Q: The target is a bacterial peptidyl-prolyl cis-trans isomerase C: MKASARHILVKDEELCKKIKQTIEFGADFAALAKKYSLCSSAERGGELGVFRKGMMVKEFDDVVFTLPTKILHGPVKSCFGFHLIEILHRENT

The starting design is a 77-residue minibinder: SPEVETVLDFNIDMLVAYLRHEGSKVDTDKVLRITSPRGALDILLAIRDDVPDPEVFNWLLSAFSNLVEDDEAEAND

In silico complex, binder last:
């Protein structure tokens, strides 16, 4: 089973929530990723490549492979901070 | 394997974000250029004093070690 996603990572939970609300009110996810995300994927609008189930850290993997696509998920806490995650595509049987 | 590359890049990004937030002297542009799971594992072990948070270190250690195993399994196909 394969999926693709995009994400934003920030250190502050309240900033993460504000970014989420801003996107939910119509802001562009990719623009906010470029502005705020701590990851180099920010330069690609937060886009990740394609990965298989079980290859990511559990917290990220559980979101991508169990929750609805095309809905913004988060804040998802990890030891690195807080993630916003959107599942772009997921293959299923 | 594009899937191994995706997961490798994700975890390298996490390591770099951590190092930059902590104000580490590690050359993070060099870390971002790593393209192999073995290389990522080697650098993590070499810079372990710059990753003192045991949750972060153990998470990255496990992630890169698993990628080395996945990469080697695919090479045997």
């Amino acid at each position: 089973m394969k999926a693709s996603a995009r994400h934003i990572l920030v250190k502050d939970e309240e900033l993460c929530k504000k970014i989420k609300q801003t996107i939910e009110f119509g802001a562009d996810f990719a623009a906010l990723a470029k502005k705020y995300s701590l990851c180099s994927s920010a330069e690609r609008g937060g886009e990740l490549g394609v990965f298989r189930k079980g290859m990511m850290v559990k917290e990220f993997d559980d979101v991508v492979f169990t929750l609805p696509t095309k809905i913004l998920h988060g804040p998802v806490k990890s030891c690195f901070g807080f993630h916003l995650i959107e599942i772009l595509h997921r293959e299923n049987t | 394997s594009p899937e191994v590359e995706t997961v490798l890049d994700f975890n390298i990004d996490m390591l770099v974000a951590y190092l930059r937030h902590e104000g580490s002297k590690v050359d993070t542009d060099k870390v971002l250029r790593i393209t192999s799971p073995r290389g990522a594992l080697d650098i993590l072990l070499a810079i372990r004093d710059d990753v003192p948070d045991p949750e972060v270190f153990n998470w990255l250690l496990s992630a890169f070690s698993n990628l080395v195993e996945d990469d080697e399994a695919e090479a045997n196909d």

How does it sit?

A: Every structure and binding outcome here is a computer prediction, not a measurement. Along binder helix 1, E3 forms salt bridges with target K2 and R52, T6 and D13 make hydrogen bonds, and F10 nestles among target H7, L48, M56 and F60. From helix 4, V56, W59 and L60 gather around target F80.

Q: What does W59Y do in helix 4?

A: It ranks far higher and becomes the working design. Tryptophan touches target V57, C79 and F80. Tyrosine trades C79 for M56 and hydrogen-bonds to the V57 backbone, so the site probably suits a smaller ring with a polar tip.

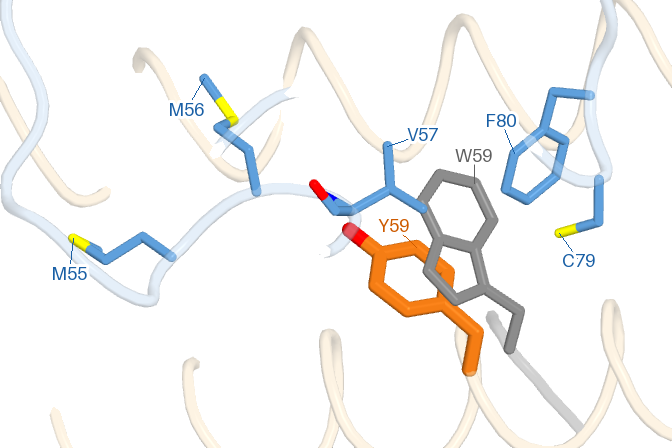
W59Y beside target M56, V57 and F80, with the old side chain gray, the new orange and target residues blue. Dashes in these pictures mark polar contacts in a single prediction; some don't hold up in repeat predictions, and the text doesn't count them.

Q: And V4I, in helix 1?

A: The ranking is about level, so V4 stays. Neither side chain makes lasting contact with the target.

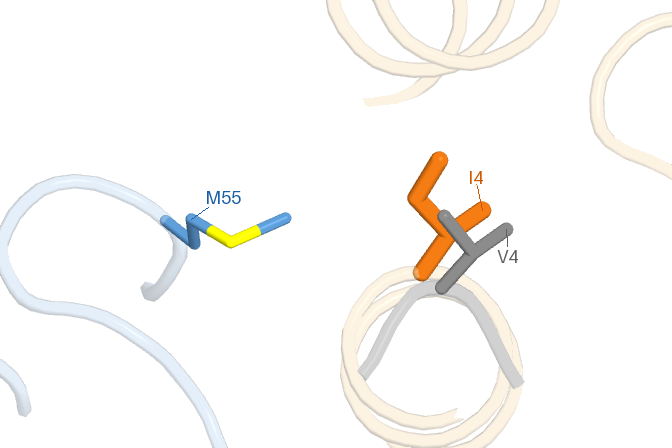
V4I near target M55.

Q: How about L32F, in helix 2?

A: The calculation disfavors it. Leucine only grazes target S40, while phenylalanine rests against it. A small polar serine may be a poor partner for the bulky ring.

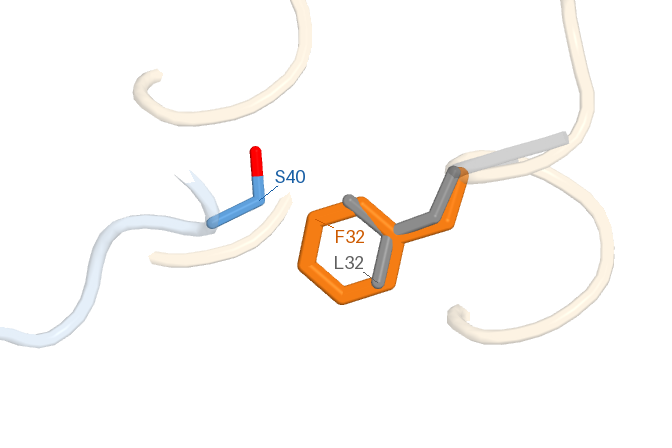
L32F beside target S40.

Q: What if E3D shortens the acid in helix 1?

A: It makes little difference, and E3 is retained. Glutamate touches target V50 and F51 and pairs with K2. Aspartate keeps F51 and pairs with R52 instead, so one salt bridge seems to replace the other.

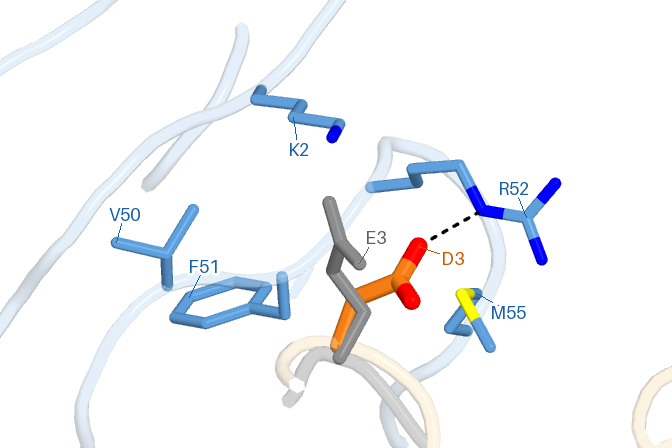
E3D among target K2, F51 and R52.

Q: What about H21D+E55V, in helices 1 and 4?

A: This variant ranks lower. D21 adds a salt bridge to target K11, which histidine already touches. V55 keeps the contact with target C79 and removes a like-charge encounter with target E59. Both look helpful, so the contacts leave the result unexplained.

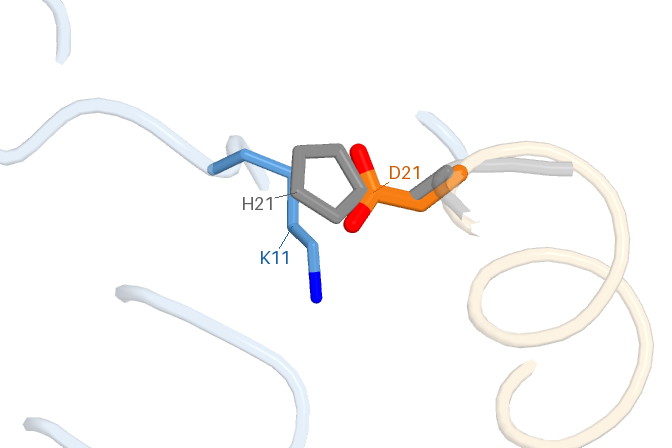
H21D beside target K11.

Q: How does F10W fare, in the middle of helix 1?

A: It is inferior by the score. Tryptophan still meets target H7, L48, M56 and F60, but exchanges V57 for H83. The larger ring may fit this mostly hydrophobic pocket less well.

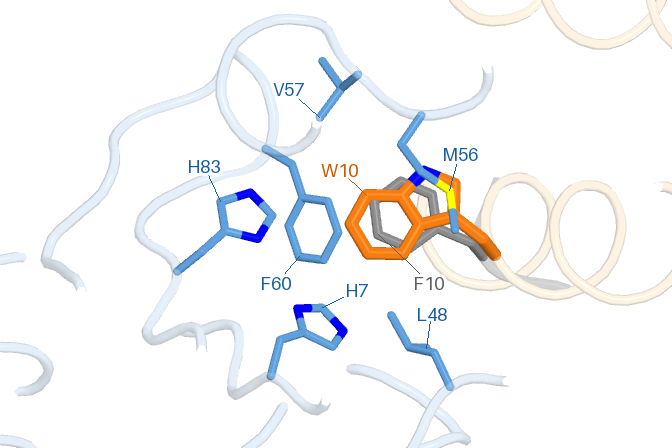
F10W among target H7, L48, M56, F60 and H83.

Q: And E3P+L67M, in helices 1 and 4?

A: The model makes it far less likely to bind. Proline loses the salt bridge to target K2 and touches only R52, while M67 gives up leucine's faint contact with target M55. Binder V7 and F10 also lose target M56 and H7, respectively. The missing acid is a plausible cause, but neither swap is isolated.

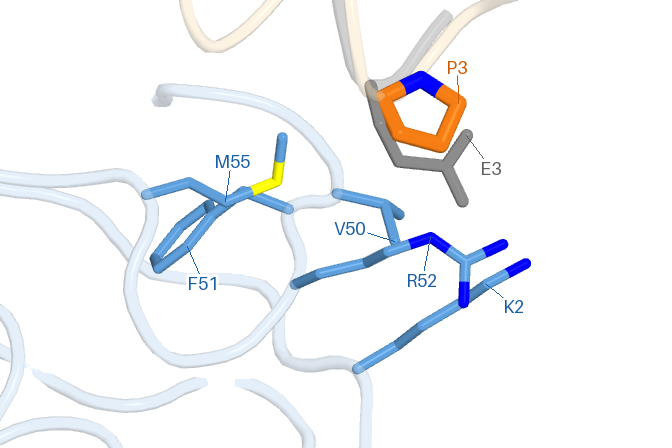
E3P near target K2, F51 and R52.

Q: What comes of L60W, in helix 4?

A: It ranks far lower. Either residue touches target F80, but contacts shift elsewhere: binder E55 leaves target C79, and binder E3 moves from target V50 to M55. The extra bulk may nudge both helices out of place.

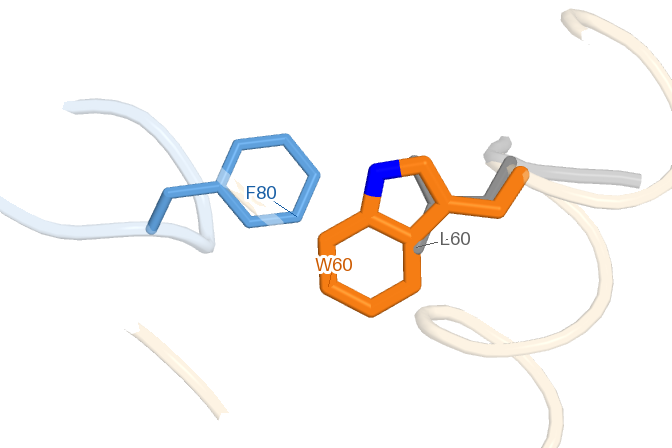
L60W beside target F80.

Q: Does reversing a charge with K30E matter?

A: The ranking is essentially unchanged, and K30 remains. This helix 2 position has no persistent target contact with either charge.

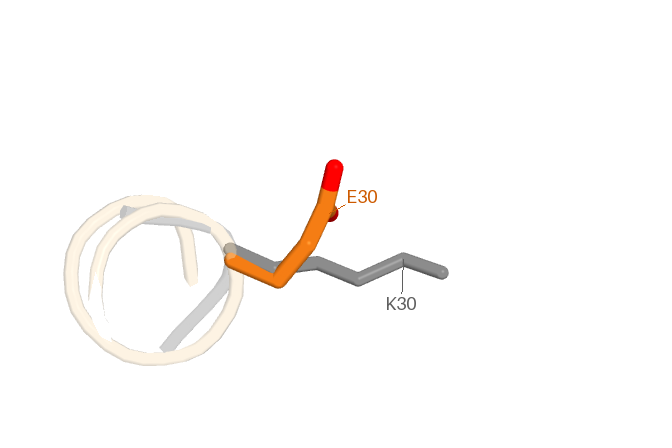
K30E, with no target residue close enough to draw.

Q: What about V7M, in helix 1?

A: It is disfavored by the calculation. Valine lies against target M55 and M56, whereas methionine reaches F51, R52 and M55. Binder N66 and L67 also meet target M55, and binder N11 hydrogen-bonds to its backbone. Despite these additions, the longer side chain may crowd the site.

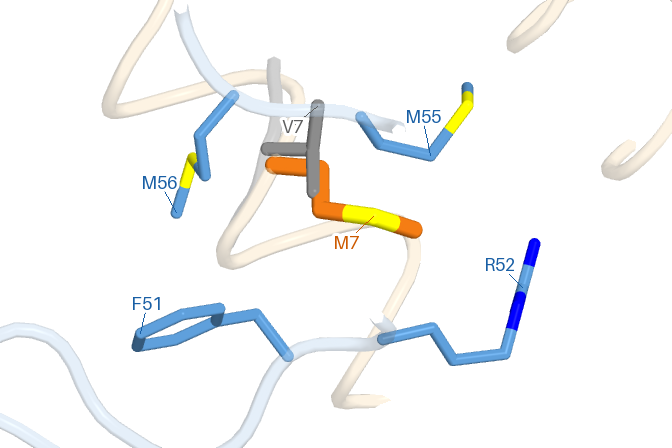
V7M among target F51, R52, M55 and M56.

Q: And T6W+M14F, both in helix 1?

A: The pair is far inferior by the score, and the binder docks differently. T6 hydrogen-bonds to the backbone of target L48 and V50, and M14 touches target L9 and F80. After the swaps, W6 meets target L15 and Y36, and F14 meets target K18, Q21, T22 and F25. One or both rings probably cannot fit the original site.

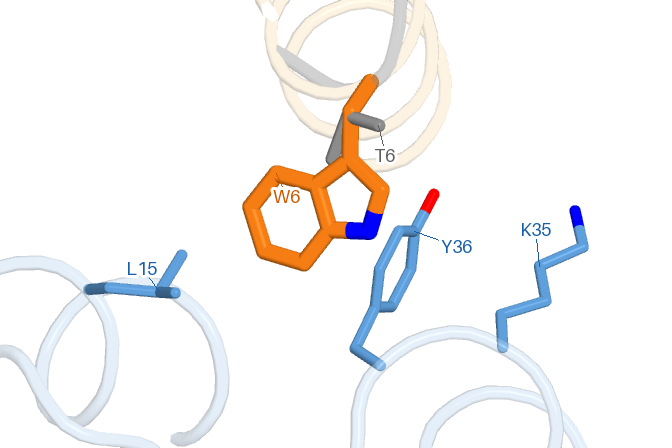
T6W near target L15, K35 and Y36, with the old binder laid onto the new pose.

Q: How does M14I+V56N do, across helices 1 and 4?

A: It ranks much lower. I14 keeps target F80 but loses L9, N56 puts a polar amide where valine meets target C79 and F80, and binder Y59 loses target M56. Shorter reach or added polarity could each be responsible.

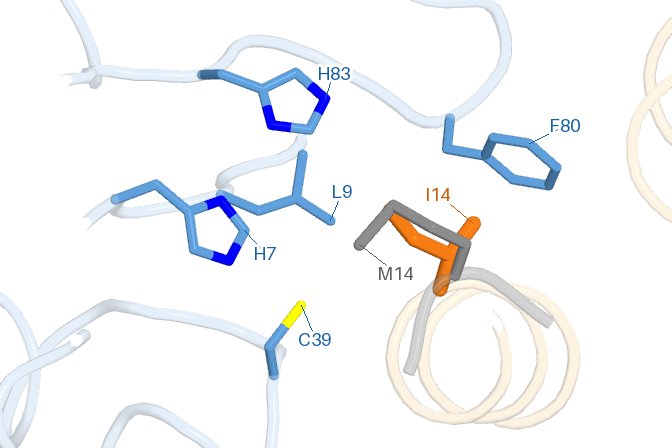
M14I near target L9, C39 and F80.

Q: What about V4I+D77Q, in helix 1 and the terminal loop?

A: The calculation favors it, and both swaps join Y59 in the working design. Neither position holds a target contact before or after, so the interface offers no explanation. Since V4I alone changes little, D77Q probably contributes, by itself or with I4.

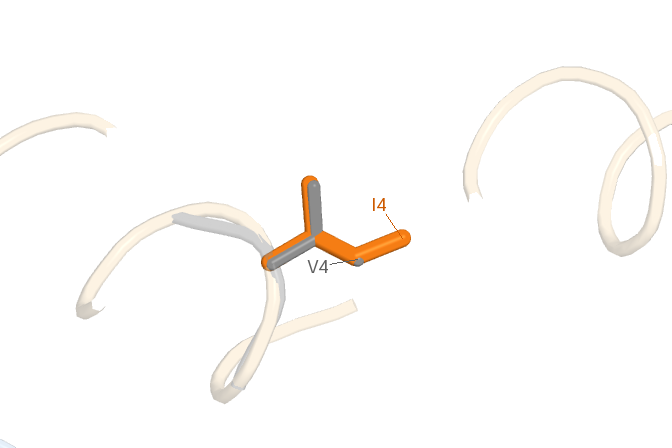
V4I, with no target residue close enough to draw.

Q: And V7A, in helix 1?

A: It is more likely to bind, by the model, and is carried forward. Alanine keeps target M55 and lets go of M56. Binder E3 gains target R52 and M55, and binder N11 hydrogen-bonds to the M55 backbone. That bond also appears with V7M, so the likelier reason is that a small residue lets the helix settle.

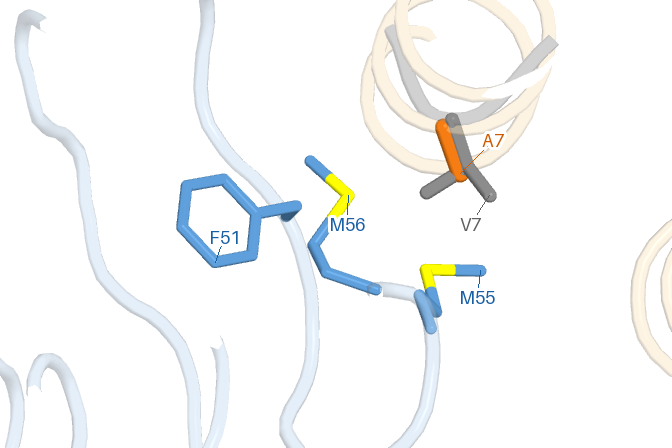
V7A beside target F51, M55 and M56.

Q: What does E3K+E74V do, in helices 1 and 4?

A: It is strongly disfavored. Lysine replaces the salt bridge to target K2 with a like-charge pairing and loses glutamate's other contacts. V74 drops a marginal contact with target R52. Repulsion at position 3 is a reasonable suspect, though the two effects cannot be separated.

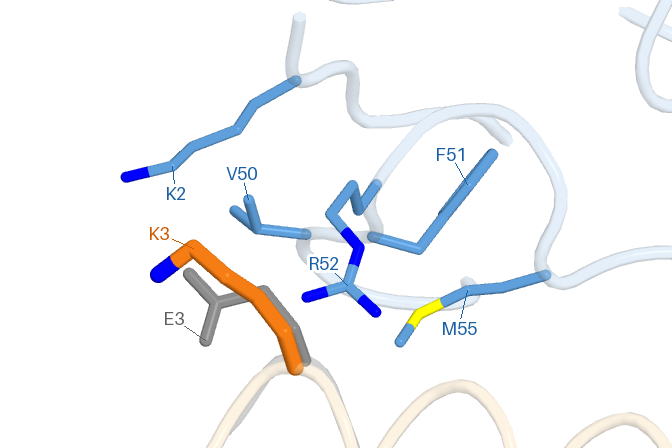
E3K near target K2, F51 and R52.

Q: How about F10S, in helix 1?

A: The variant ranks lower. Serine retains target M56 but loses H7, L48, V57 and F60, and binder Y18 loses target F80. Taken with F10W, this suggests a pocket sized for phenylalanine.

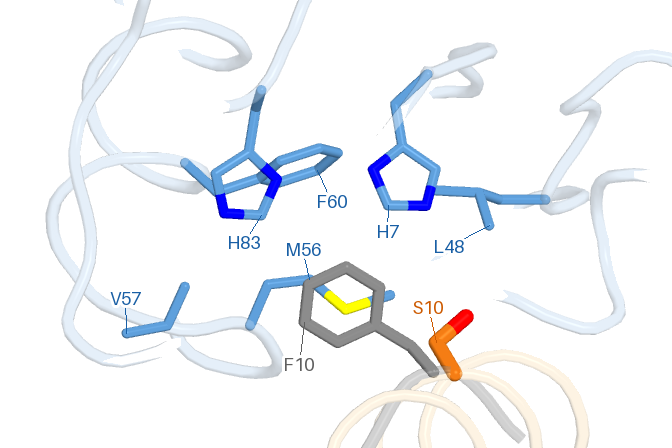
F10S among target H7, L48, M56, V57 and F60.

Q: And A7L, in the same helix?

A: By the score, it is far inferior. Leucine adds target F51 and M56 to alanine's M55 contact, but binder E3 loses target V50 and M55, and binder F10 loses target H7. As with methionine, the side chain seems too large here.

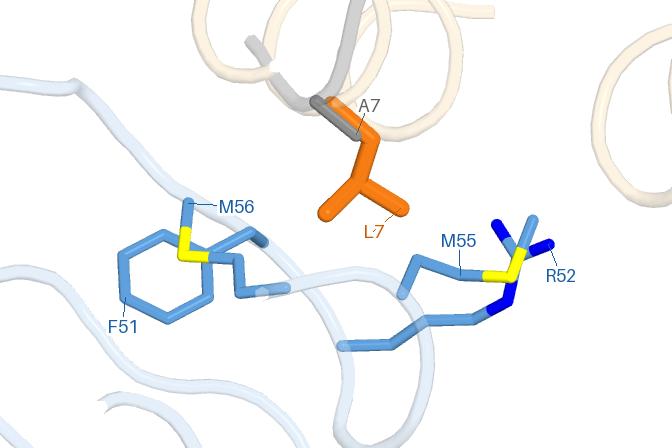
A7L among target F51, M55 and M56.

Q: What happens with D13L+A17F, also in helix 1?

A: The model finds it much less likely to bind. L13 stays beside target C39 and S40 but forfeits aspartate's hydrogen bonds to S40. F17 presses against target L9, K11 and L38, which alanine only skims, and reaches F80. Lost bonds, crowding or both may be the cause.

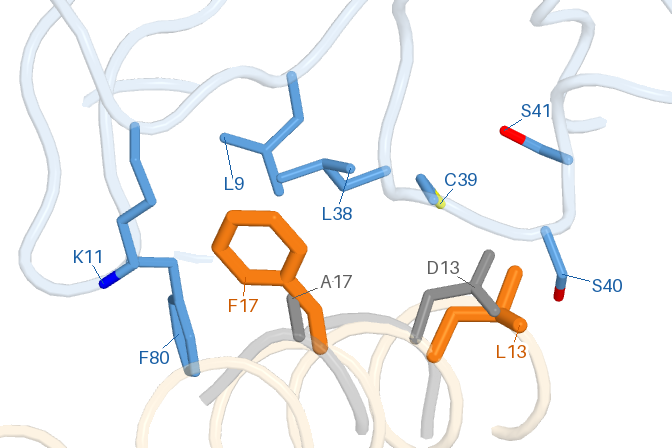
D13L+A17F near target L9, K11, L38, S40 and F80.

Q: Which design ranks highest overall?

A: The one carrying V4I+V7A+W59Y+D77Q, which ranks far above the start and has a confidently predicted interface: SPEIETALDFNIDMLVAYLRHEGSKVDTDKVLRITSPRGALDILLAIRDDVPDPEVFNYLLSAFSNLVEDDEAEANQ

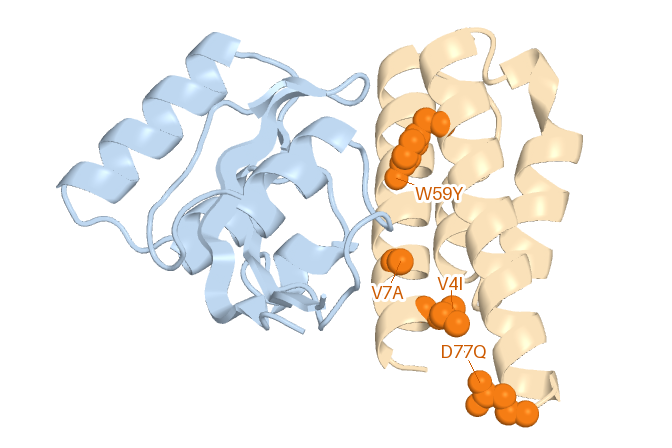
The final complex, with the target pale blue, the binder pale orange and side chains that differ from the start as orange spheres.

Q: So what does this target want from a binder?

A: On helix 1, the predictions favor an acid at position 3 facing target K2 or R52, a small residue at 7 against target M55, and phenylalanine at 10 in the pocket lined by target L48, M56 and F60. The best design also keeps binder T6 and D13 hydrogen-bonded to target V50 and S40, respectively.

On helix 4, they favor tyrosine at 59, bonded to the backbone of target V57. Moderately sized hydrophobic residues from both helices, M14, V56 and L60, surround target F80.

They disfavor extra bulk at binder positions 7, 10, 32 and 60, and serine at 10. Paired swaps also warn, less directly, against removing the acids at 3 and 13, placing rings at 6, 14 or 17, or making 56 polar. A side chain that fits its site appears to matter more than one that touches more of the target.